# A minibinder against a SAM-dependent methyltransferase

A tryptophan on one strand of the target, a SAM-dependent methyltransferase from Actinomycetes, offered a broad aromatic surface beside a cluster of arginines. A 67-residue minibinder was modelled against this site. All structures and binding effects described here were computed, and none was measured.

Target sequence: MPAELTARGASVVGIEGSPRLLEHAAVRLAGRAELRQHDLEMPLAFAADASFDGAVMALVVHYVDARRQLLAELARVLRPGGWLVVSTMHPTADWNRFGGSYYAVEKVDRPVAQGRCHTHYWRMPLETFLAELLGAGFVLERLVEPRPAPELRQIDPEAHDKLHTAPCFLTVRLRRP

Starting binder: MVRILLLKFDNGDEERSERVPPEVFEMLSNLANPNDEEFDVFVNDDDDDDIERLVDALISKIISLAS

The binder's strand ran between two target strands, hydrogen-bonding to the backbone of both. Its first helix covered the tryptophan, target W83, and its second lay along target R28, L29 and R32. Replacement positions below always refer to the binder.

## The strand and its ends

The first mutant combined L to T at position 5 with A to Q at position 66, and was predicted to bind much more weakly than the start. Threonine kept the backbone pairing with target V56 but lost leucine's contact with target V12. At the binder's tail, glutamine gave up alanine's fit against target G9 and A10. Either loss of nonpolar contact could have mattered.

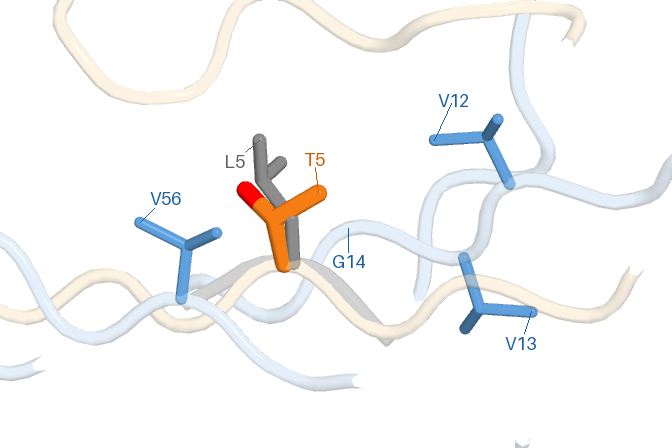
L to T at position 5 near target V12 and V56, with the old side chain gray, the new one orange and target residues blue. Throughout, dashed lines are the polar contacts of just the one model drawn; the discussion ignores those that don't recur across predictions.

With D to K at position 10 and N to E at position 44, the modelled interaction got stronger. Lysine paired with target G9 just as aspartate had, while the new loop glutamate only grazed target R110 and K162. Favorable charge may have helped, though the contacts offered little explanation. This became the best design so far.

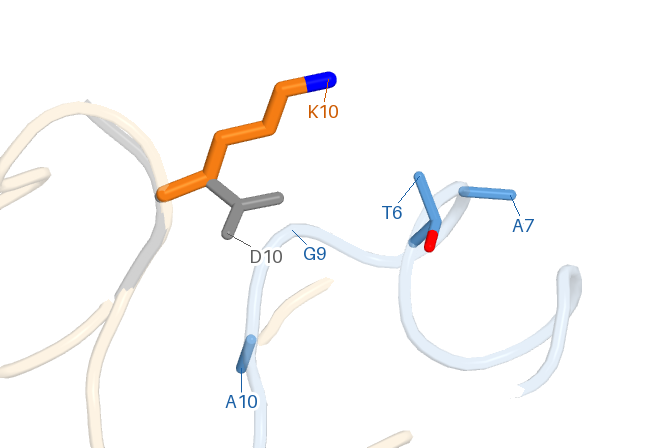
D to K at position 10 beside target G9 and A10.

R to Y at position 3, together with D to N at position 56, weakened predicted binding. Arginine had hydrogen-bonded to the backbone of target A58 and L59 and rested against target V60; tyrosine lay against target E16 instead. Neutral asparagine kept only a hydrogen bond to target R32, where aspartate had formed salt bridges with target R28 and R32.

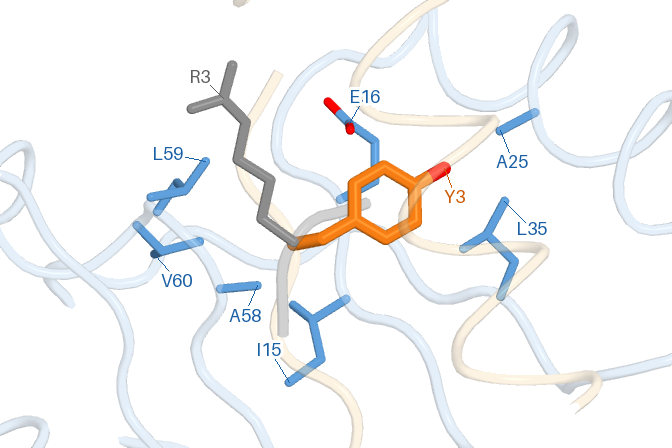
R to Y at position 3 among target E16, A58, L59 and V60.

## The helices and their neighbors

A mutant carrying D to W at position 40 and D to G at position 56 was predicted to bind more weakly. The loop tryptophan hardly reached target I155, so its bulk added little. Glycine removed the salt bridges to target R28 and R32 and, being flexible, may also have loosened the second helix.

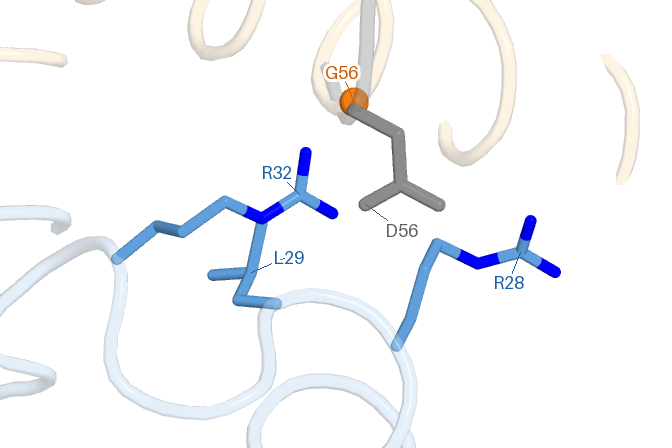
D to G at position 56 facing target R28, L29 and R32.

After F to I at position 39 and I to F at position 59, the modelled interaction was far weaker. The new loop isoleucine found target F169, but the phenylalanine sat against target A58, abandoning the old contacts with target L29 and R32. The ring was probably too bulky for that seat.

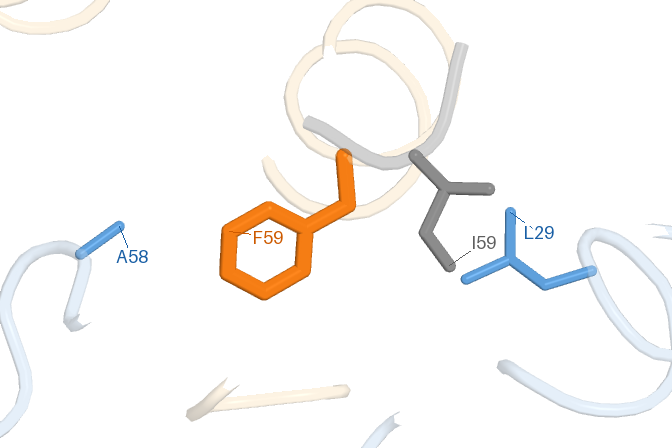
I to F at position 59 near target L29 and A58, with the old binder laid onto the new pose.

Pairing R to G at position 3 with P to E at position 21 gave weaker predicted binding. Glutamate kept proline's contacts with target W83 and R173 and added a salt bridge to the latter. Glycine, however, exchanged arginine's links to target A58, L59 and V60 for backbone bonds to target I15 and E16, which seemed the likelier cost.

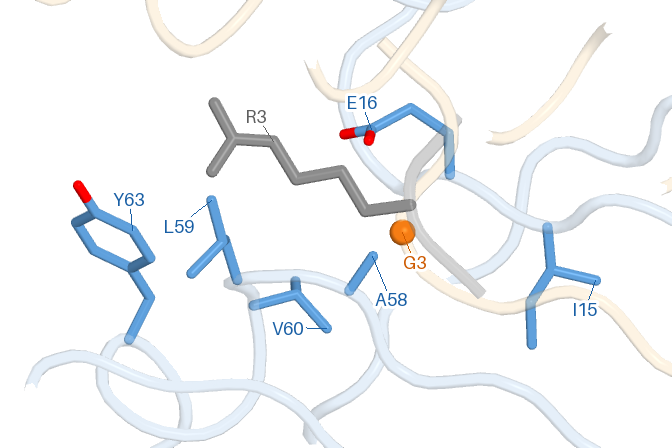
R to G at position 3 among target I15, E16, A58 and V60.

V to Q at position 20 and L to P at position 54 made the modelled interaction much weaker. Glutamine still touched target W83, and the leucine had only skimmed target A58 and L59. Yet the pose shifted, plausibly because proline, which lacks a backbone amide hydrogen, distorted the second helix.

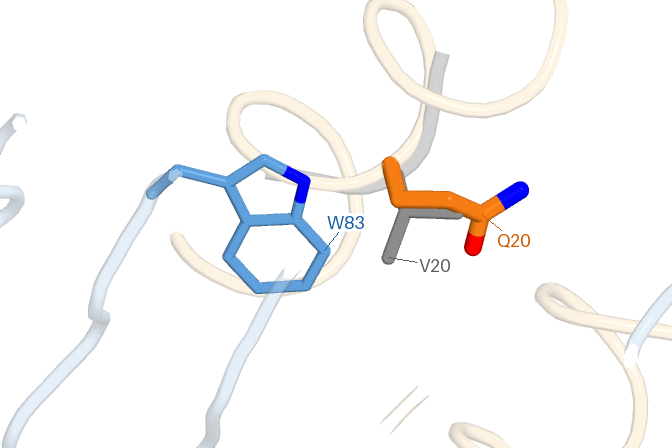
V to Q at position 20 beside target W83.

The mutant with I to V at position 4 and I to A at position 51 was predicted to bind more weakly. Valine kept the backbone pairing and still met target I15 and L40, but fell short of target M57 and V60. Alanine lost touch with target L59. Both smaller side chains apparently left hydrophobic surface uncovered.

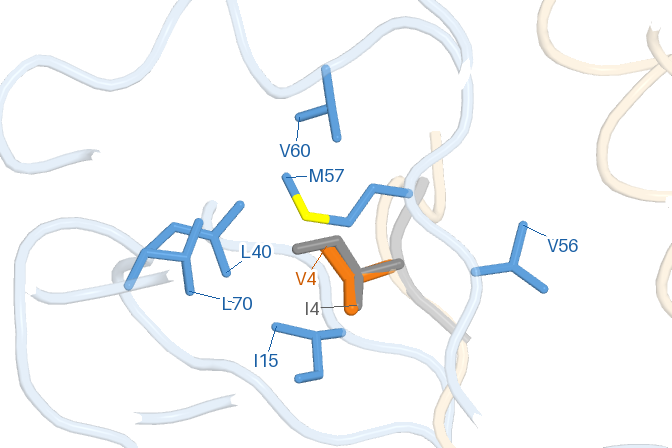
I to V at position 4 among target I15, L40, M57 and V60.

Predicted binding weakened sharply with V to L at position 20, V to Y at position 43 and D to E at position 56. Leucine stayed on target W83, and tyrosine merely brushed target L163 and C168. Glutamate retained the salt bridge to target R28 but not R32. Binder L7 also lost target W83, though no single contact change clearly explained so large a decline.

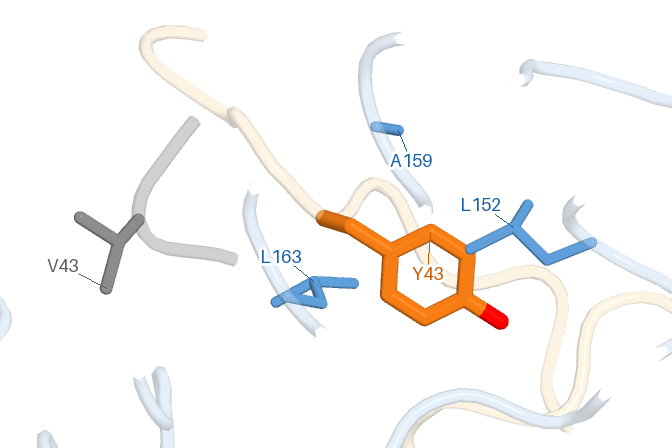
V to Y at position 43 near target L152 and L163, with the old binder laid onto the new pose.

The next mutant joined R to K at position 16, P to E at position 21 and S to D at position 60, and was predicted to bind more tightly. Position 16 made no lasting target contact with either residue. Glutamate again bridged to target R173, and aspartate turned serine's hydrogen bond with target R32 into a salt bridge. Matching acids to these arginines probably helped, although their shares could not be separated. All three replacements entered the best design so far.

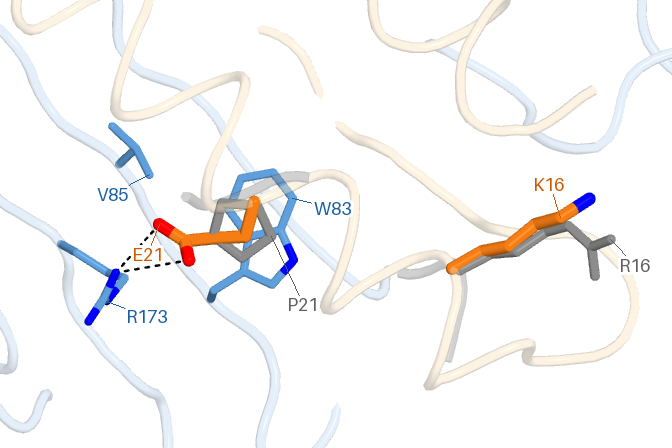
P to E at position 21 and R to K at position 16, shown with target W83, V85 and R173.

## The middle of the strand

L to A at position 5, A to I at position 32 and N to F at position 33 left the modelled interaction far weaker. Like threonine, alanine kept its backbone bond but lost target V12. Isoleucine traded target P146 for P148 and L152, while phenylalanine forfeited asparagine's hydrogen bond to target A149. The pose also moved.

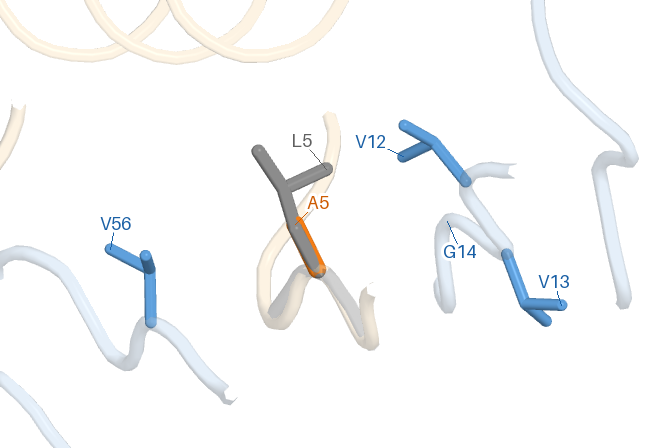
L to A at position 5 near target V12 and V56.

Combining L to S at position 5 with K to Q at position 10 also weakened predicted binding. Glutamine preserved lysine's contacts with target G9, whereas serine lost target V12. The recurring loss suggested that backbone pairing alone was insufficient at position 5, and that a sizeable nonpolar side chain was needed too.

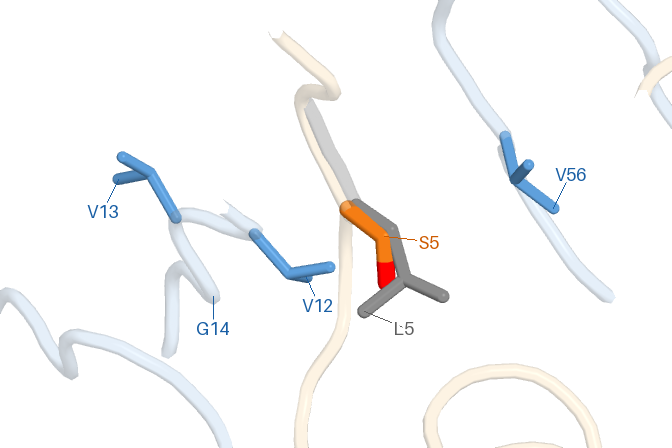
L to S at position 5 near target V12 and V56.

With L to D at position 7, S to N at position 17 and L to E at position 28, predicted binding became much weaker, and the binder could not be placed reliably. The leucines had covered target G54, W83, V85 and S87, and serine had hydrogen-bonded to target W83. Burying carboxylates on this largely nonpolar surface would probably be costly, but no new contacts could be read.

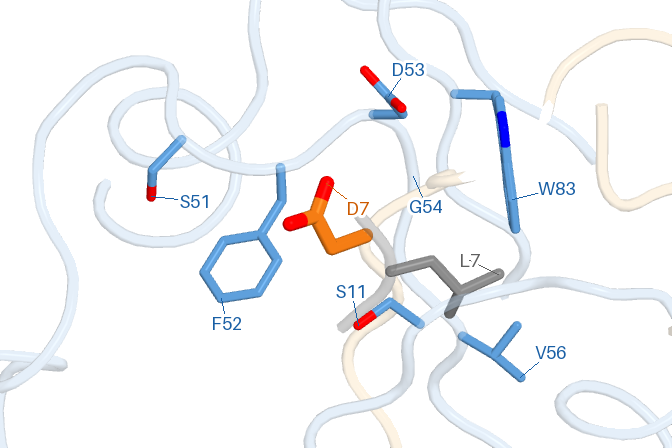
L to D at position 7 near target D53, G54 and W83.

## The arginine rim and the start of the strand

E to Q at position 21 with L to I at position 31 left the modelled interaction essentially unchanged, and neither was kept. Glutamine still lay against target W83 and R173, with a hydrogen bond in place of the salt bridge. Isoleucine held target F169 but released target L59. A neutral polar partner for target R173 therefore seemed adequate.

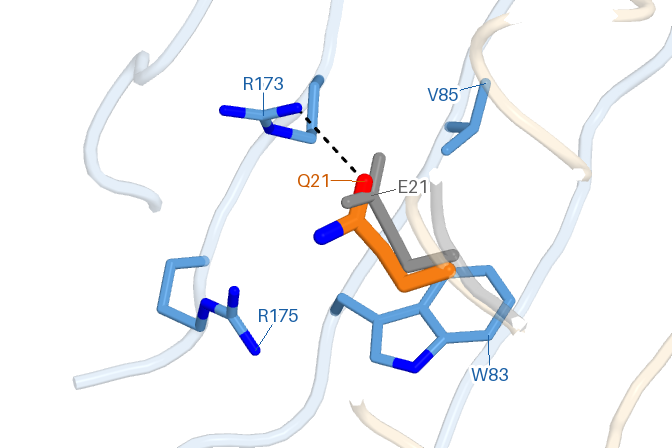
E to Q at position 21 among target W83, R173 and R175.

A mutant bearing I to D at position 4, N to R at position 33 and D to E at position 60 was predicted to bind more weakly. Aspartate, like valine earlier, missed target M57 and V60, and it brought charge into a hydrophobic pocket. Arginine lost the hydrogen bond to target A149, while glutamate preserved the salt bridge to target R32.

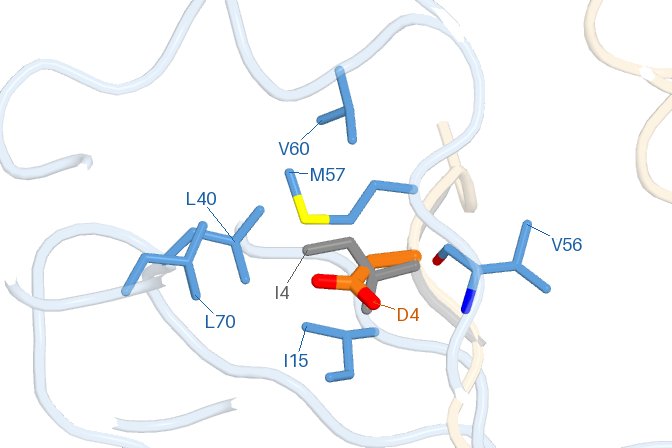
I to D at position 4 among target I15, L40, M57 and V60.

The modelled interaction got much weaker with R to W at position 3, F to H at position 9 and N to F at position 33. Tryptophan spread across target G14, I15, E16, A25 and L35 but, like tyrosine and glycine, surrendered the bonds to target A58 and L59. Histidine lost phenylalanine's side-chain contact with target A10 and D53, and position 33 disengaged. The large new ring evidently did not compensate.

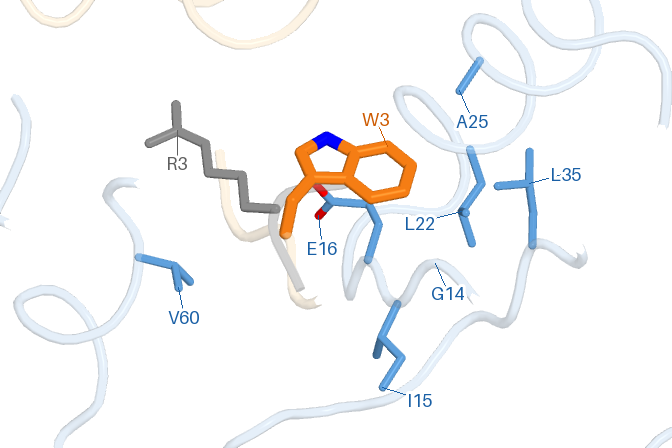
R to W at position 3 among target I15, E16, A25 and L35.

## The terminus and the long loop

M to S at position 1 and V to S at position 43 produced a mutant predicted to bind more tightly. The first serine kept the backbone hydrogen bond to target E16; the second lay faintly against target R110, where valine had grazed target F169. Small contacts appeared elsewhere, including binder P34 against target E151, but none clearly explained the gain. Both serines were carried into the best design so far.

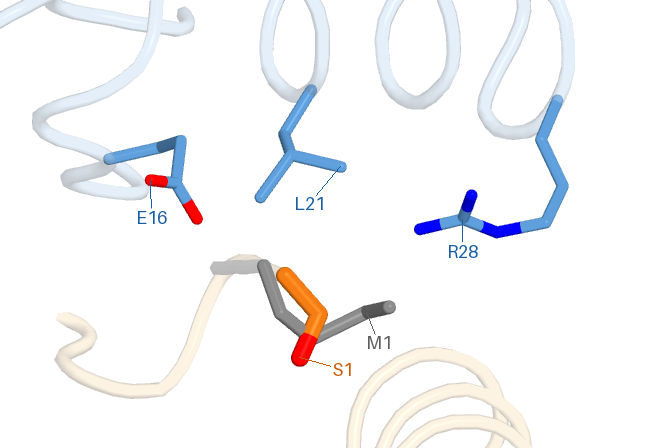
M to S at position 1 near target E16, L21 and R28.

N to P at position 33 with F to L at position 39 made no appreciable difference to predicted binding, and neither was retained. Proline settled against target L163, whereas asparagine by then scarcely touched target A149. Position 39 gained a backbone hydrogen bond to target R97. New loop contacts thus did not ensure a stronger modelled interaction.

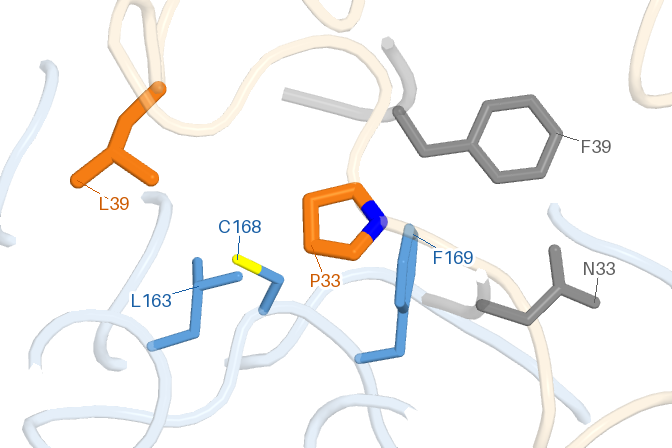
F to L at position 39 and N to P at position 33 near target L163, C168 and F169, with the old binder laid onto the new pose.

## The whole interface

The best design overall was the mutant that introduced S1 and S43, having inherited K10, K16, E21, E44 and D60. It had a confidently modelled interface and was predicted to bind much more tightly than the start.

Final binder: SVRILLLKFKNGDEEKSERVEPEVFEMLSNLANPNDEEFDVFSEDDDDDDIERLVDALIDKIISLAS

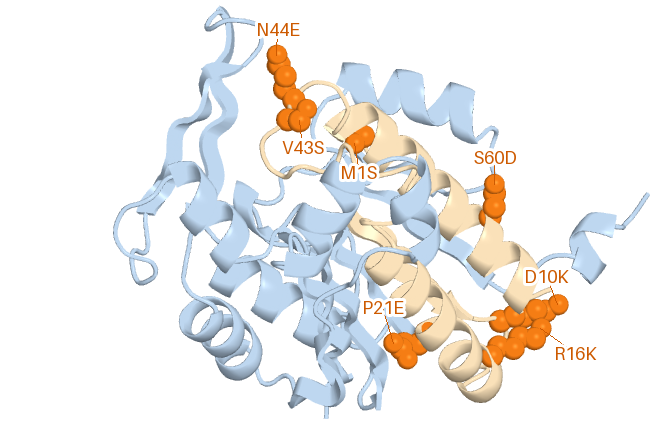
The final complex, with the target pale blue, the binder pale orange and side chains that differed from the start as orange spheres.

The predictions favored a binder strand paired on both edges, with R3 reaching target L59 and V60, I4 filling the pocket by target M57, and L5 covering target V12. Binder L7, F9, L28 and I59 supplied further nonpolar contact, as did F25 against target V144 and T171, although F25 was never varied. Around this core, the models favored acids facing target arginines: D56 at R28, D60 at R32, and E21 at R173, where glutamine also appeared to serve.

Since replacements always came in groups, individual preferences remained inferences. The predictions argued against shortening the strand's hydrophobic side chains, placing charge on the nonpolar floor, putting aromatic rings at positions 3 or 59, and introducing glycine or proline into the second helix.